# Side-chain substitutions in a minibinder against an actinomycete DUF2690 protein

This site on a DUF2690 domain-containing protein from Actinomycetes posed a problem of mixed chemistry. A 72-residue minibinder had to cover an aliphatic N-terminal segment and exposed aromatic rings while accommodating the polar groups around them. None of these binders was made or assayed, so all structures and binding effects are predictions.

Target: MKISVARKSLAVATAAIALTVGLAGSADAAAYDGQAPISSGCANSAITARSNAIYVGGTQVGTIELRYSTSCRTAWARVRPTGPYGGATVTRIPGYDWYRCDSLSWNSSMGQYTCYTPMLNDAGVQSYARGSTSASNGFNSDDVETGRY

Starting binder: NIEMTKEEVFAYFLKLANEGVSKEAAFATFDQVIIDAPEKDKAELRKIHKDFYLYLMFGIKSPLTKKVLAAQ

Initially, binder Ile2 and Met4 paired as a strand with target Val5 and Ile3, while binder helix 3 lay against target Pro84, Trp106 and Tyr113. Each mutant was compared with the parent sequence, meaning the best design up to that point. All substitutions were in the binder.

## 1. p.Tyr12Phe and p.Asp31His

Together, p.Tyr12Phe and p.Asp31His weakened the modelled interaction. Tyr12 in helix 1 had rested on target Leu10, and Asp31 in helix 2 had grazed target Trp106 and Ser108. The mutant could not be placed reliably, and the loss of the hydroxyl could not be separated from that of the charge.

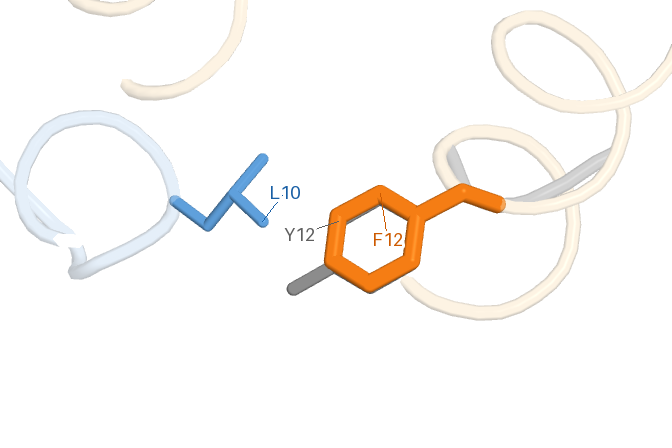
Substitution p.Tyr12Phe on the parent pose near target Leu10, with the old side chain gray, the new one orange and target residues blue. These views use one predicted model apiece and draw its polar contacts as dashes; a bond that most other predictions lack is treated as absent in the text.

## 2. p.Tyr53Met

The substitution p.Tyr53Met was predicted to be harmful. Tyr53 in helix 3 had packed against target Trp106 and Tyr113, whereas the mutant had no dependable pose. Flexible methionine probably replaced a flat ring poorly between these aromatic neighbours.

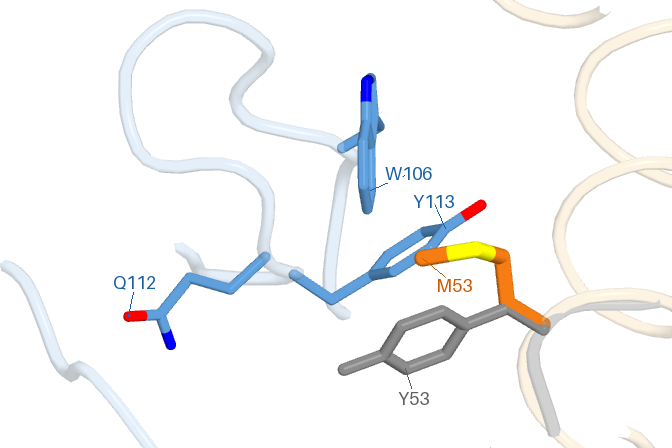
Substitution p.Tyr53Met on the parent pose, with target Trp106, Gln112 and Tyr113.

## 3. p.Phe13Leu and p.Gln32Tyr

Combining p.Phe13Leu with p.Gln32Tyr left the modelled interaction essentially unchanged. Position 13 in helix 1 lost a marginal contact with target Leu10. In helix 2, Gln32 had skimmed target Ser9 and Ala13, while Tyr32 packed on target Val12. The added nonpolar contact brought no net benefit, and neither substitution was retained.

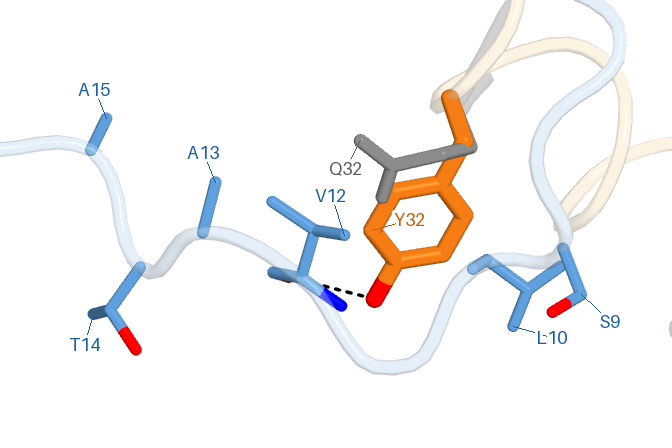
Substitution p.Gln32Tyr near target Ser9, Val12 and Ala13.

## 4. p.Arg46Asp and p.Tyr53Leu

With p.Arg46Asp and p.Tyr53Leu, the modelled interaction became weaker. Arg46 in helix 3 had only brushed target Tyr113, which Tyr53 had packed against along with Trp106. No reliable complex emerged. The result again suggested a need for a ring at position 53, although the charge reversal may have contributed.

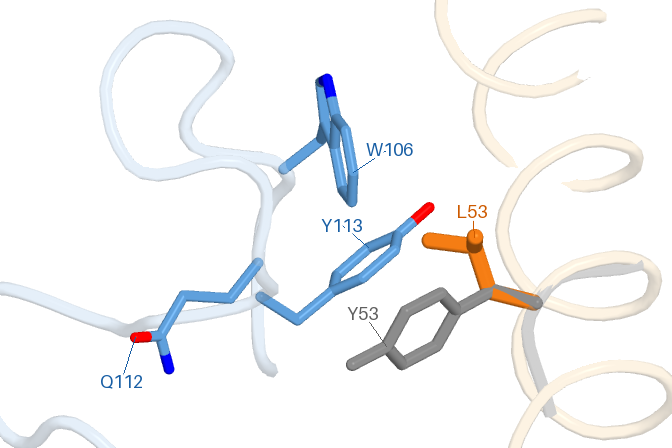
Substitution p.Tyr53Leu on the parent pose, with target Trp106, Gln112 and Tyr113.

## 5. p.Glu3Lys and p.Ala37Lys

The pair p.Glu3Lys and p.Ala37Lys was predicted to be harmful. Glu3, in the binder's strand, had lain against target Lys2 and hydrogen-bonded to target Ser4, which loop residue Ala37 lightly touched. The mutant's placement was uncertain. Added positive charge may have been unfavourable near target Lys2 and Arg7.

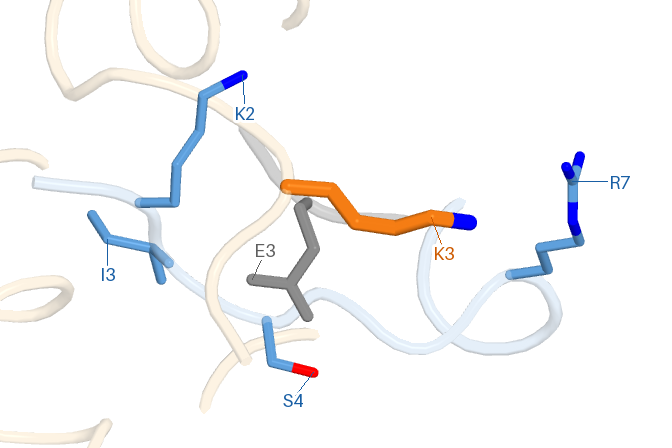
Substitution p.Glu3Lys on the parent pose, with target Lys2, Ser4 and Arg7.

## 6. p.Ile2Thr

The substitution p.Ile2Thr was predicted to be harmless, but offered no gain and was not kept. Ile2 had formed a backbone hydrogen bond with target Val5 and packed on target Arg7, whereas Thr2 only grazed target Ile3 and Ser4. This end of the strand apparently contributed little.

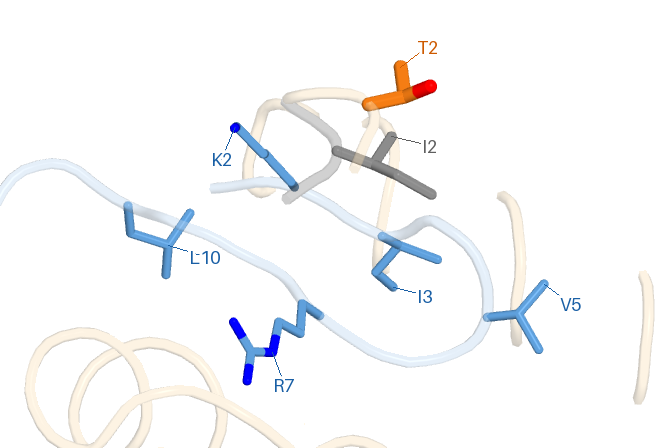
Substitution p.Ile2Thr near target Ile3, Val5 and Arg7.

## 7. p.Glu44Val and p.Leu54Phe

The modelled interaction grew stronger with p.Glu44Val and p.Leu54Phe, and both entered the parent sequence. In helix 3, Val44 kept the glutamate's contact with target Ile3 and added Met1, giving these greasy residues a nonpolar neighbour. Phe54 kept the leucine's contact with target Pro84 and also reached Tyr113. Better hydrophobic packing plausibly outweighed a lost hydrogen bond between binder Lys50 and target Ser103, but the gain could not be assigned to either substitution.

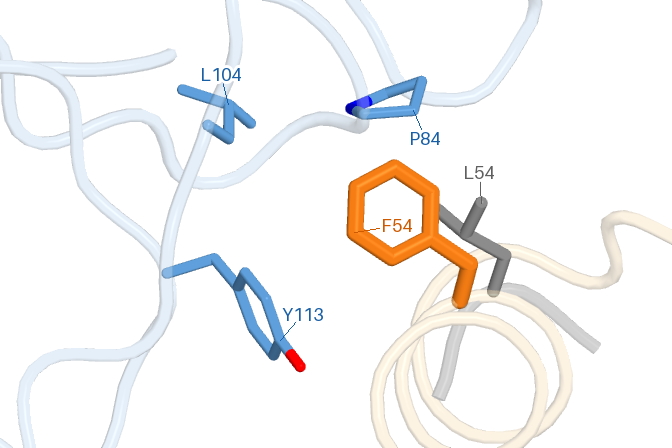
Substitution p.Leu54Phe near target Pro84, Leu104 and Tyr113.

## 8. p.Tyr53Phe

The substitution p.Tyr53Phe weakened the modelled interaction. Both rings packed against target Trp106, Gln112 and Tyr113, so the contacts did not explain the loss. In this setting, an aromatic ring alone did not reproduce tyrosine's contribution.

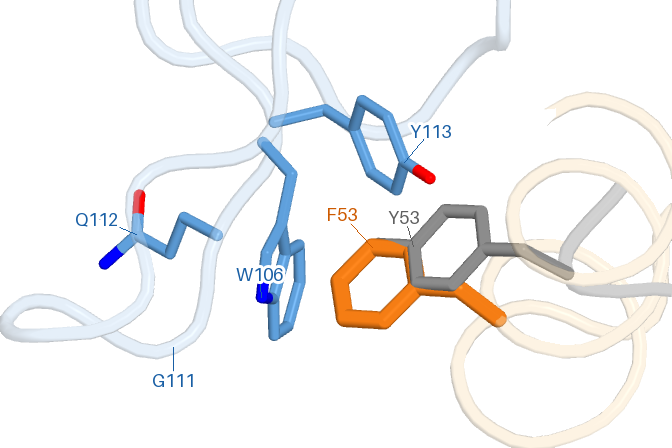
Substitution p.Tyr53Phe near target Trp106, Gln112 and Tyr113.

## 9. p.Leu16Phe and p.Ala28Arg

Introducing p.Leu16Phe and p.Ala28Arg was predicted to be very harmful. Leu16 in helix 1 had just reached target Val12, and Ala28 in helix 2 had made no consistent target contact. The mutant had no trustworthy pose. Such sparse contacts offered little explanation, although the larger side chains may have crowded the binder's own fold.

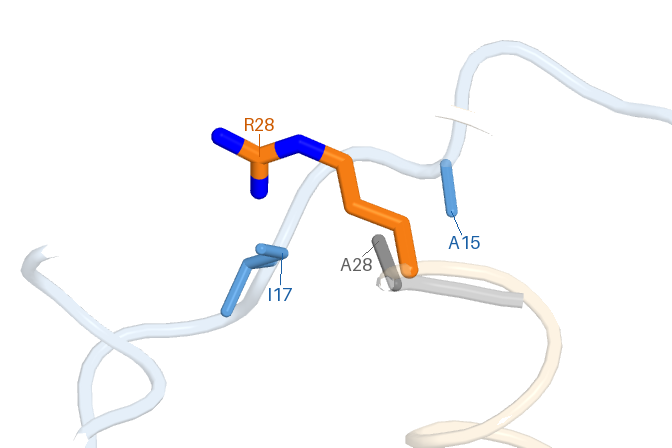
Substitution p.Ala28Arg on the parent pose, with target Ala15 and Ile17.

## 10. p.Lys50Gln

With p.Lys50Gln, the modelled interaction became much stronger, and this mutant became the parent sequence. Lys50 in helix 3 had hydrogen-bonded to the backbone of target Leu104 and, through its own backbone, to target Tyr113. In the mutant, the binder shifted onto the target's strands. Gln50 hydrogen-bonded to target Thr89 and Thr91 and packed against Trp98 and Arg130.

Binder Phe27 and His49 left target Trp106, while binder Ala43 and Arg46 gained contacts at target Gly95 and Tyr96. A neutral amide, able to donate and accept hydrogen bonds, probably suited the threonines and avoided the repulsion a lysine would meet beside target Arg130.

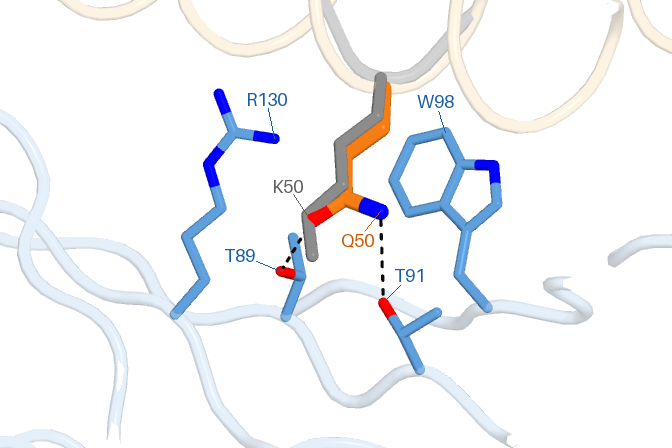
Substitution p.Lys50Gln, with the old binder overlaid on the new pose, near target Thr89, Thr91, Trp98 and Arg130.

## 11. p.Phe54Ile

The substitution p.Phe54Ile made the modelled interaction much weaker. In the shifted pose, Phe54 had covered target Thr89, Arg130, Ser132 and Asp143, whereas Ile54 packed only on Arg100 and Arg130. Binder Gln50 also lost its hydrogen bond to target Thr89. The smaller, branched side chain seemed unable to span this surface or keep its neighbours aligned.

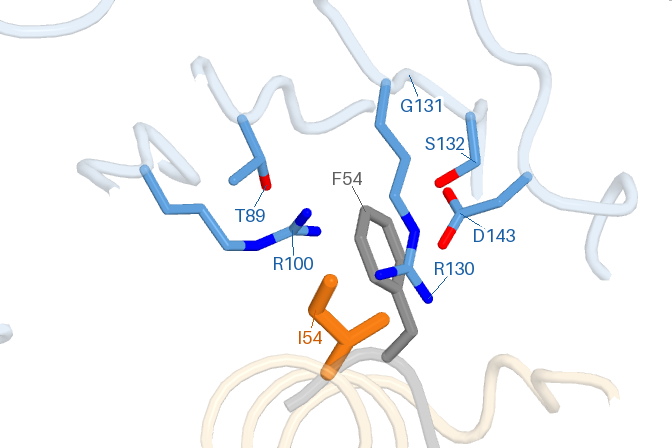
Substitution p.Phe54Ile near target Thr89, Arg100, Arg130, Ser132 and Asp143.

## 12. p.Phe54Tyr

The predicted effect of p.Phe54Tyr was severely harmful. Phenylalanine had fitted among target Thr89, Arg130, Ser132 and Asp143, but the tyrosine mutant could not be positioned with confidence. The extra hydroxyl may have lacked either room or a suitable hydrogen-bond partner.

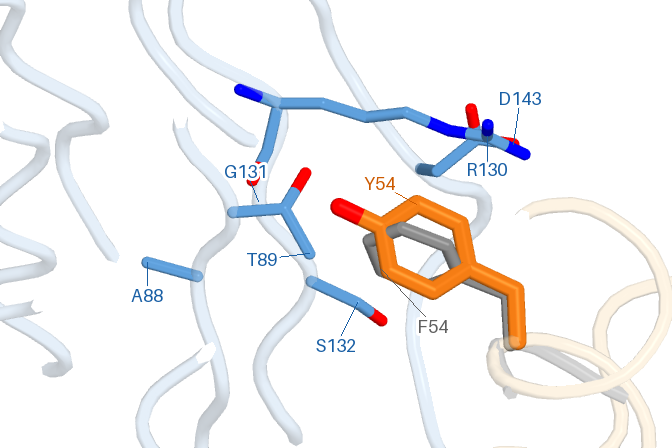
Substitution p.Phe54Tyr on the parent pose, with target Thr89, Arg130, Ser132 and Asp143.

## 13. p.Asp36Ala and p.Tyr53Phe

Together, p.Asp36Ala and p.Tyr53Phe were predicted to be helpful, and both were carried forward. Ala36 in helix 2 gave up the aspartate's hydrogen bond to target Ser9, keeping only light contact with Ala6 and Ser9. Phe53 preserved packing on target Thr89, Trp98, Arg100 and Asp102, but lost the tyrosine's hydrogen bonds to Asp102 and the Cys101 backbone.

Those bonds may not have repaid the cost of stripping water from the polar groups. Position 53 now faced a different surface than in mutant 8, although the accompanying alanine could also have accounted for the different outcome.

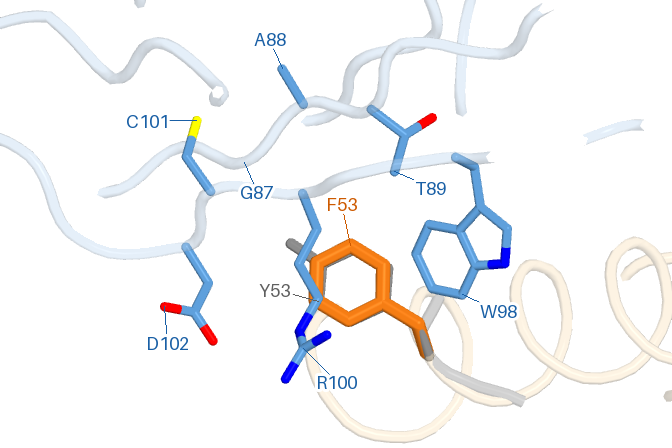
Substitution p.Tyr53Phe near target Thr89, Trp98, Arg100, Cys101 and Asp102.

## 14. p.Phe54Asp

The modelled interaction weakened sharply with p.Phe54Asp. Phe54 had lain across target Thr89, Arg130, Gly131, Ser132 and Asp143, and no credible pose remained without it. Aspartate could in principle pair with target Arg130, but it offered little packing surface and may have repelled target Asp143.

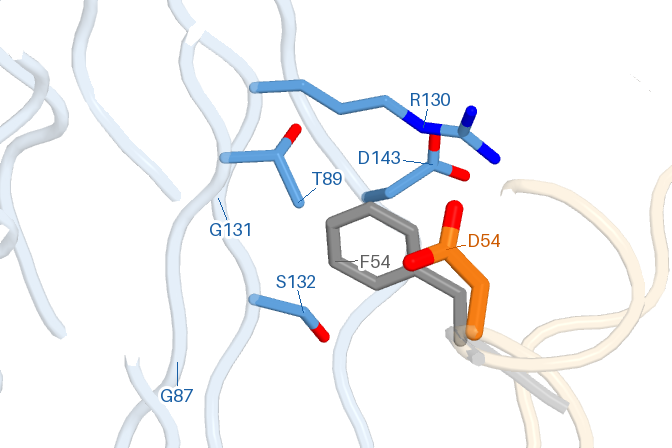
Substitution p.Phe54Asp on the parent pose, with target Thr89, Arg130, Ser132 and Asp143.

## 15. p.Phe54Leu

The substitution p.Phe54Leu was predicted to be highly harmful. Of the phenylalanine's broad footprint, only a glancing contact with target Arg130 survived. Binder Gln50 exchanged packing on that arginine for a hydrogen bond, and binder Arg46 and Phe58 lost packing on target Trp98 and Ser134, respectively. Hydrophobicity alone appeared insufficient without the flat ring.

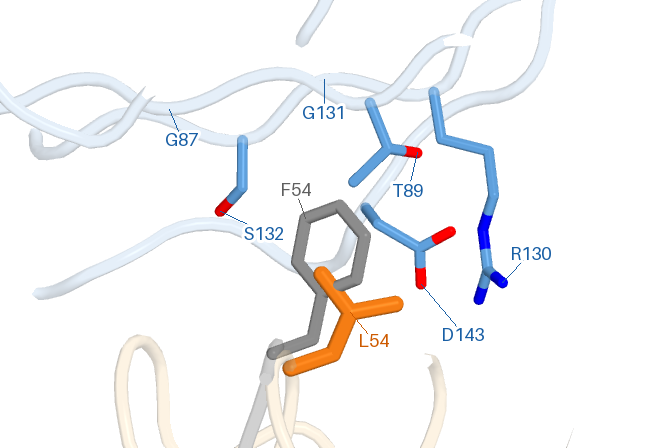
Substitution p.Phe54Leu near target Thr89, Arg130, Gly131, Ser132 and Asp143.

## 16. p.Phe13Leu and p.Met57Glu

Pairing p.Phe13Leu with p.Met57Glu greatly weakened the modelled interaction. Phe13 had by now come to rest on target Leu10, and Met57 in helix 3 on target Asp102. The mutant's pose was unreliable. Repulsion between Glu57 and that aspartate was a plausible cause, but p.Phe13Leu, tolerated in mutant 3, may also have mattered in this pose.

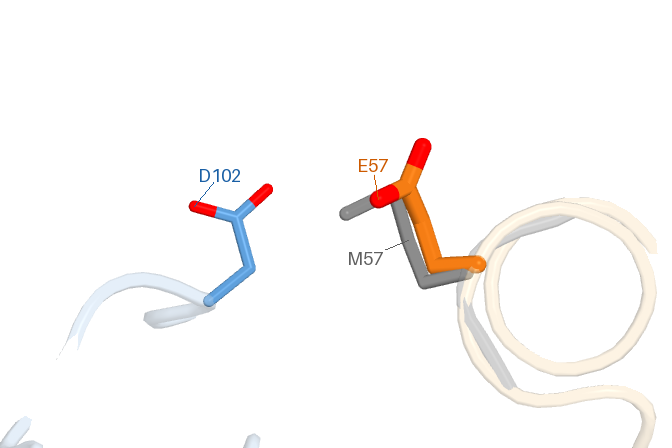
Substitution p.Met57Glu on the parent pose, with target Asp102.

## 17. p.Ala25His and p.Pro38Asn

The combination of p.Ala25His and p.Pro38Asn was predicted to be harmless, without improving on the parent sequence, which was kept. Ala25 in helix 2 had grazed target Ala13, whereas His25 packed on and hydrogen-bonded to target Thr14. Loop residue Asn38 loosened the proline's contact with target Ser4. Elsewhere, binder Phe58 moved from target Ser134 to Asn140, and binder Thr29 lost a hydrogen bond to target Ala13. Gains and losses apparently cancelled.

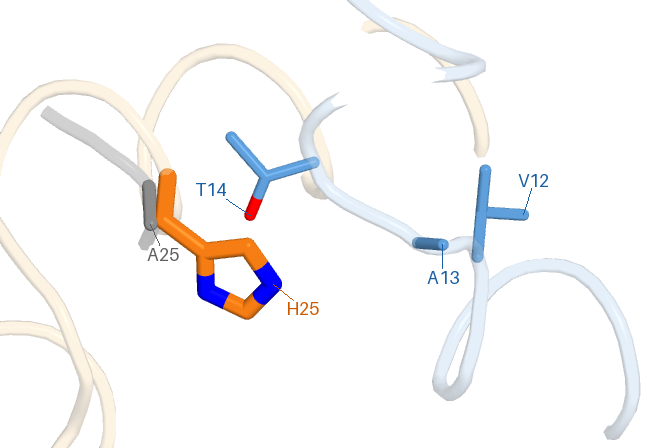
Substitution p.Ala25His near target Val12, Ala13 and Thr14.

## 18. p.His49Tyr and p.Phe54Leu

With p.His49Tyr and p.Phe54Leu, the modelled interaction was weaker. Tyr49 in helix 3 kept the histidine's packing on target Trp98 and added a hydrogen bond to Arg100. Leu54 contacted target Thr89 and Arg130 but missed Gly131, Ser132 and Asp143. The decline was smaller than with p.Phe54Leu alone, suggesting that Tyr49 partly compensated.

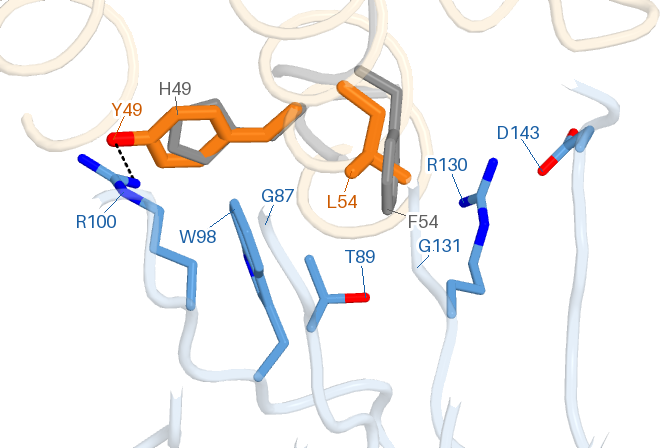
Substitutions p.Phe54Leu and p.His49Tyr near target Thr89, Trp98, Arg100, Arg130 and Asp143.

## Final design and predicted preferences

Mutant 13 was the best design overall, carrying p.Asp36Ala, p.Glu44Val, p.Lys50Gln, p.Tyr53Phe and p.Leu54Phe. Its modelled interaction was much stronger than the starting binder's, and its interface was predicted with confidence.

Final binder: NIEMTKEEVFAYFLKLANEGVSKEAAFATFDQVIIAAPEKDKAVLRKIHQDFFFYLMFGIKSPLTKKVLAAQ

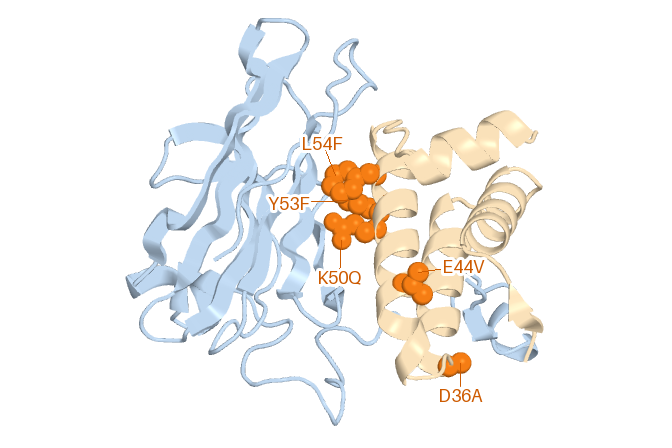
The final complex, with the target pale blue, the binder pale orange and side chains that differ from the start as orange spheres.

The predictions favoured an interface centred on binder helix 3. Position 50 called for a neutral amide between target Thr89 and Thr91. Position 54 called for phenylalanine across target Thr89, Arg130 and Ser132, with isoleucine, leucine, tyrosine and aspartate all strongly disfavoured. At position 53, a ring covered target Trp98 and Arg100 and did not appear to need a hydroxyl in the final pose. Salt bridges from binder Arg46 to target Asp97 and binder Asp51 to target Arg130 flanked this core, although neither was probed in that pose.

At the target's N-terminus, the favoured design combined strand pairing with nonpolar cover for Ile3, Val5 and Leu10, including binder Val44, Val33 and Phe13. Evidence from paired substitutions tentatively argued against positive charge near target Lys2, negative charge beside target Asp102, and added bulk at binder positions 16 and 28. Above all, the predictions favoured keeping Gln50 and Phe54 in the binder.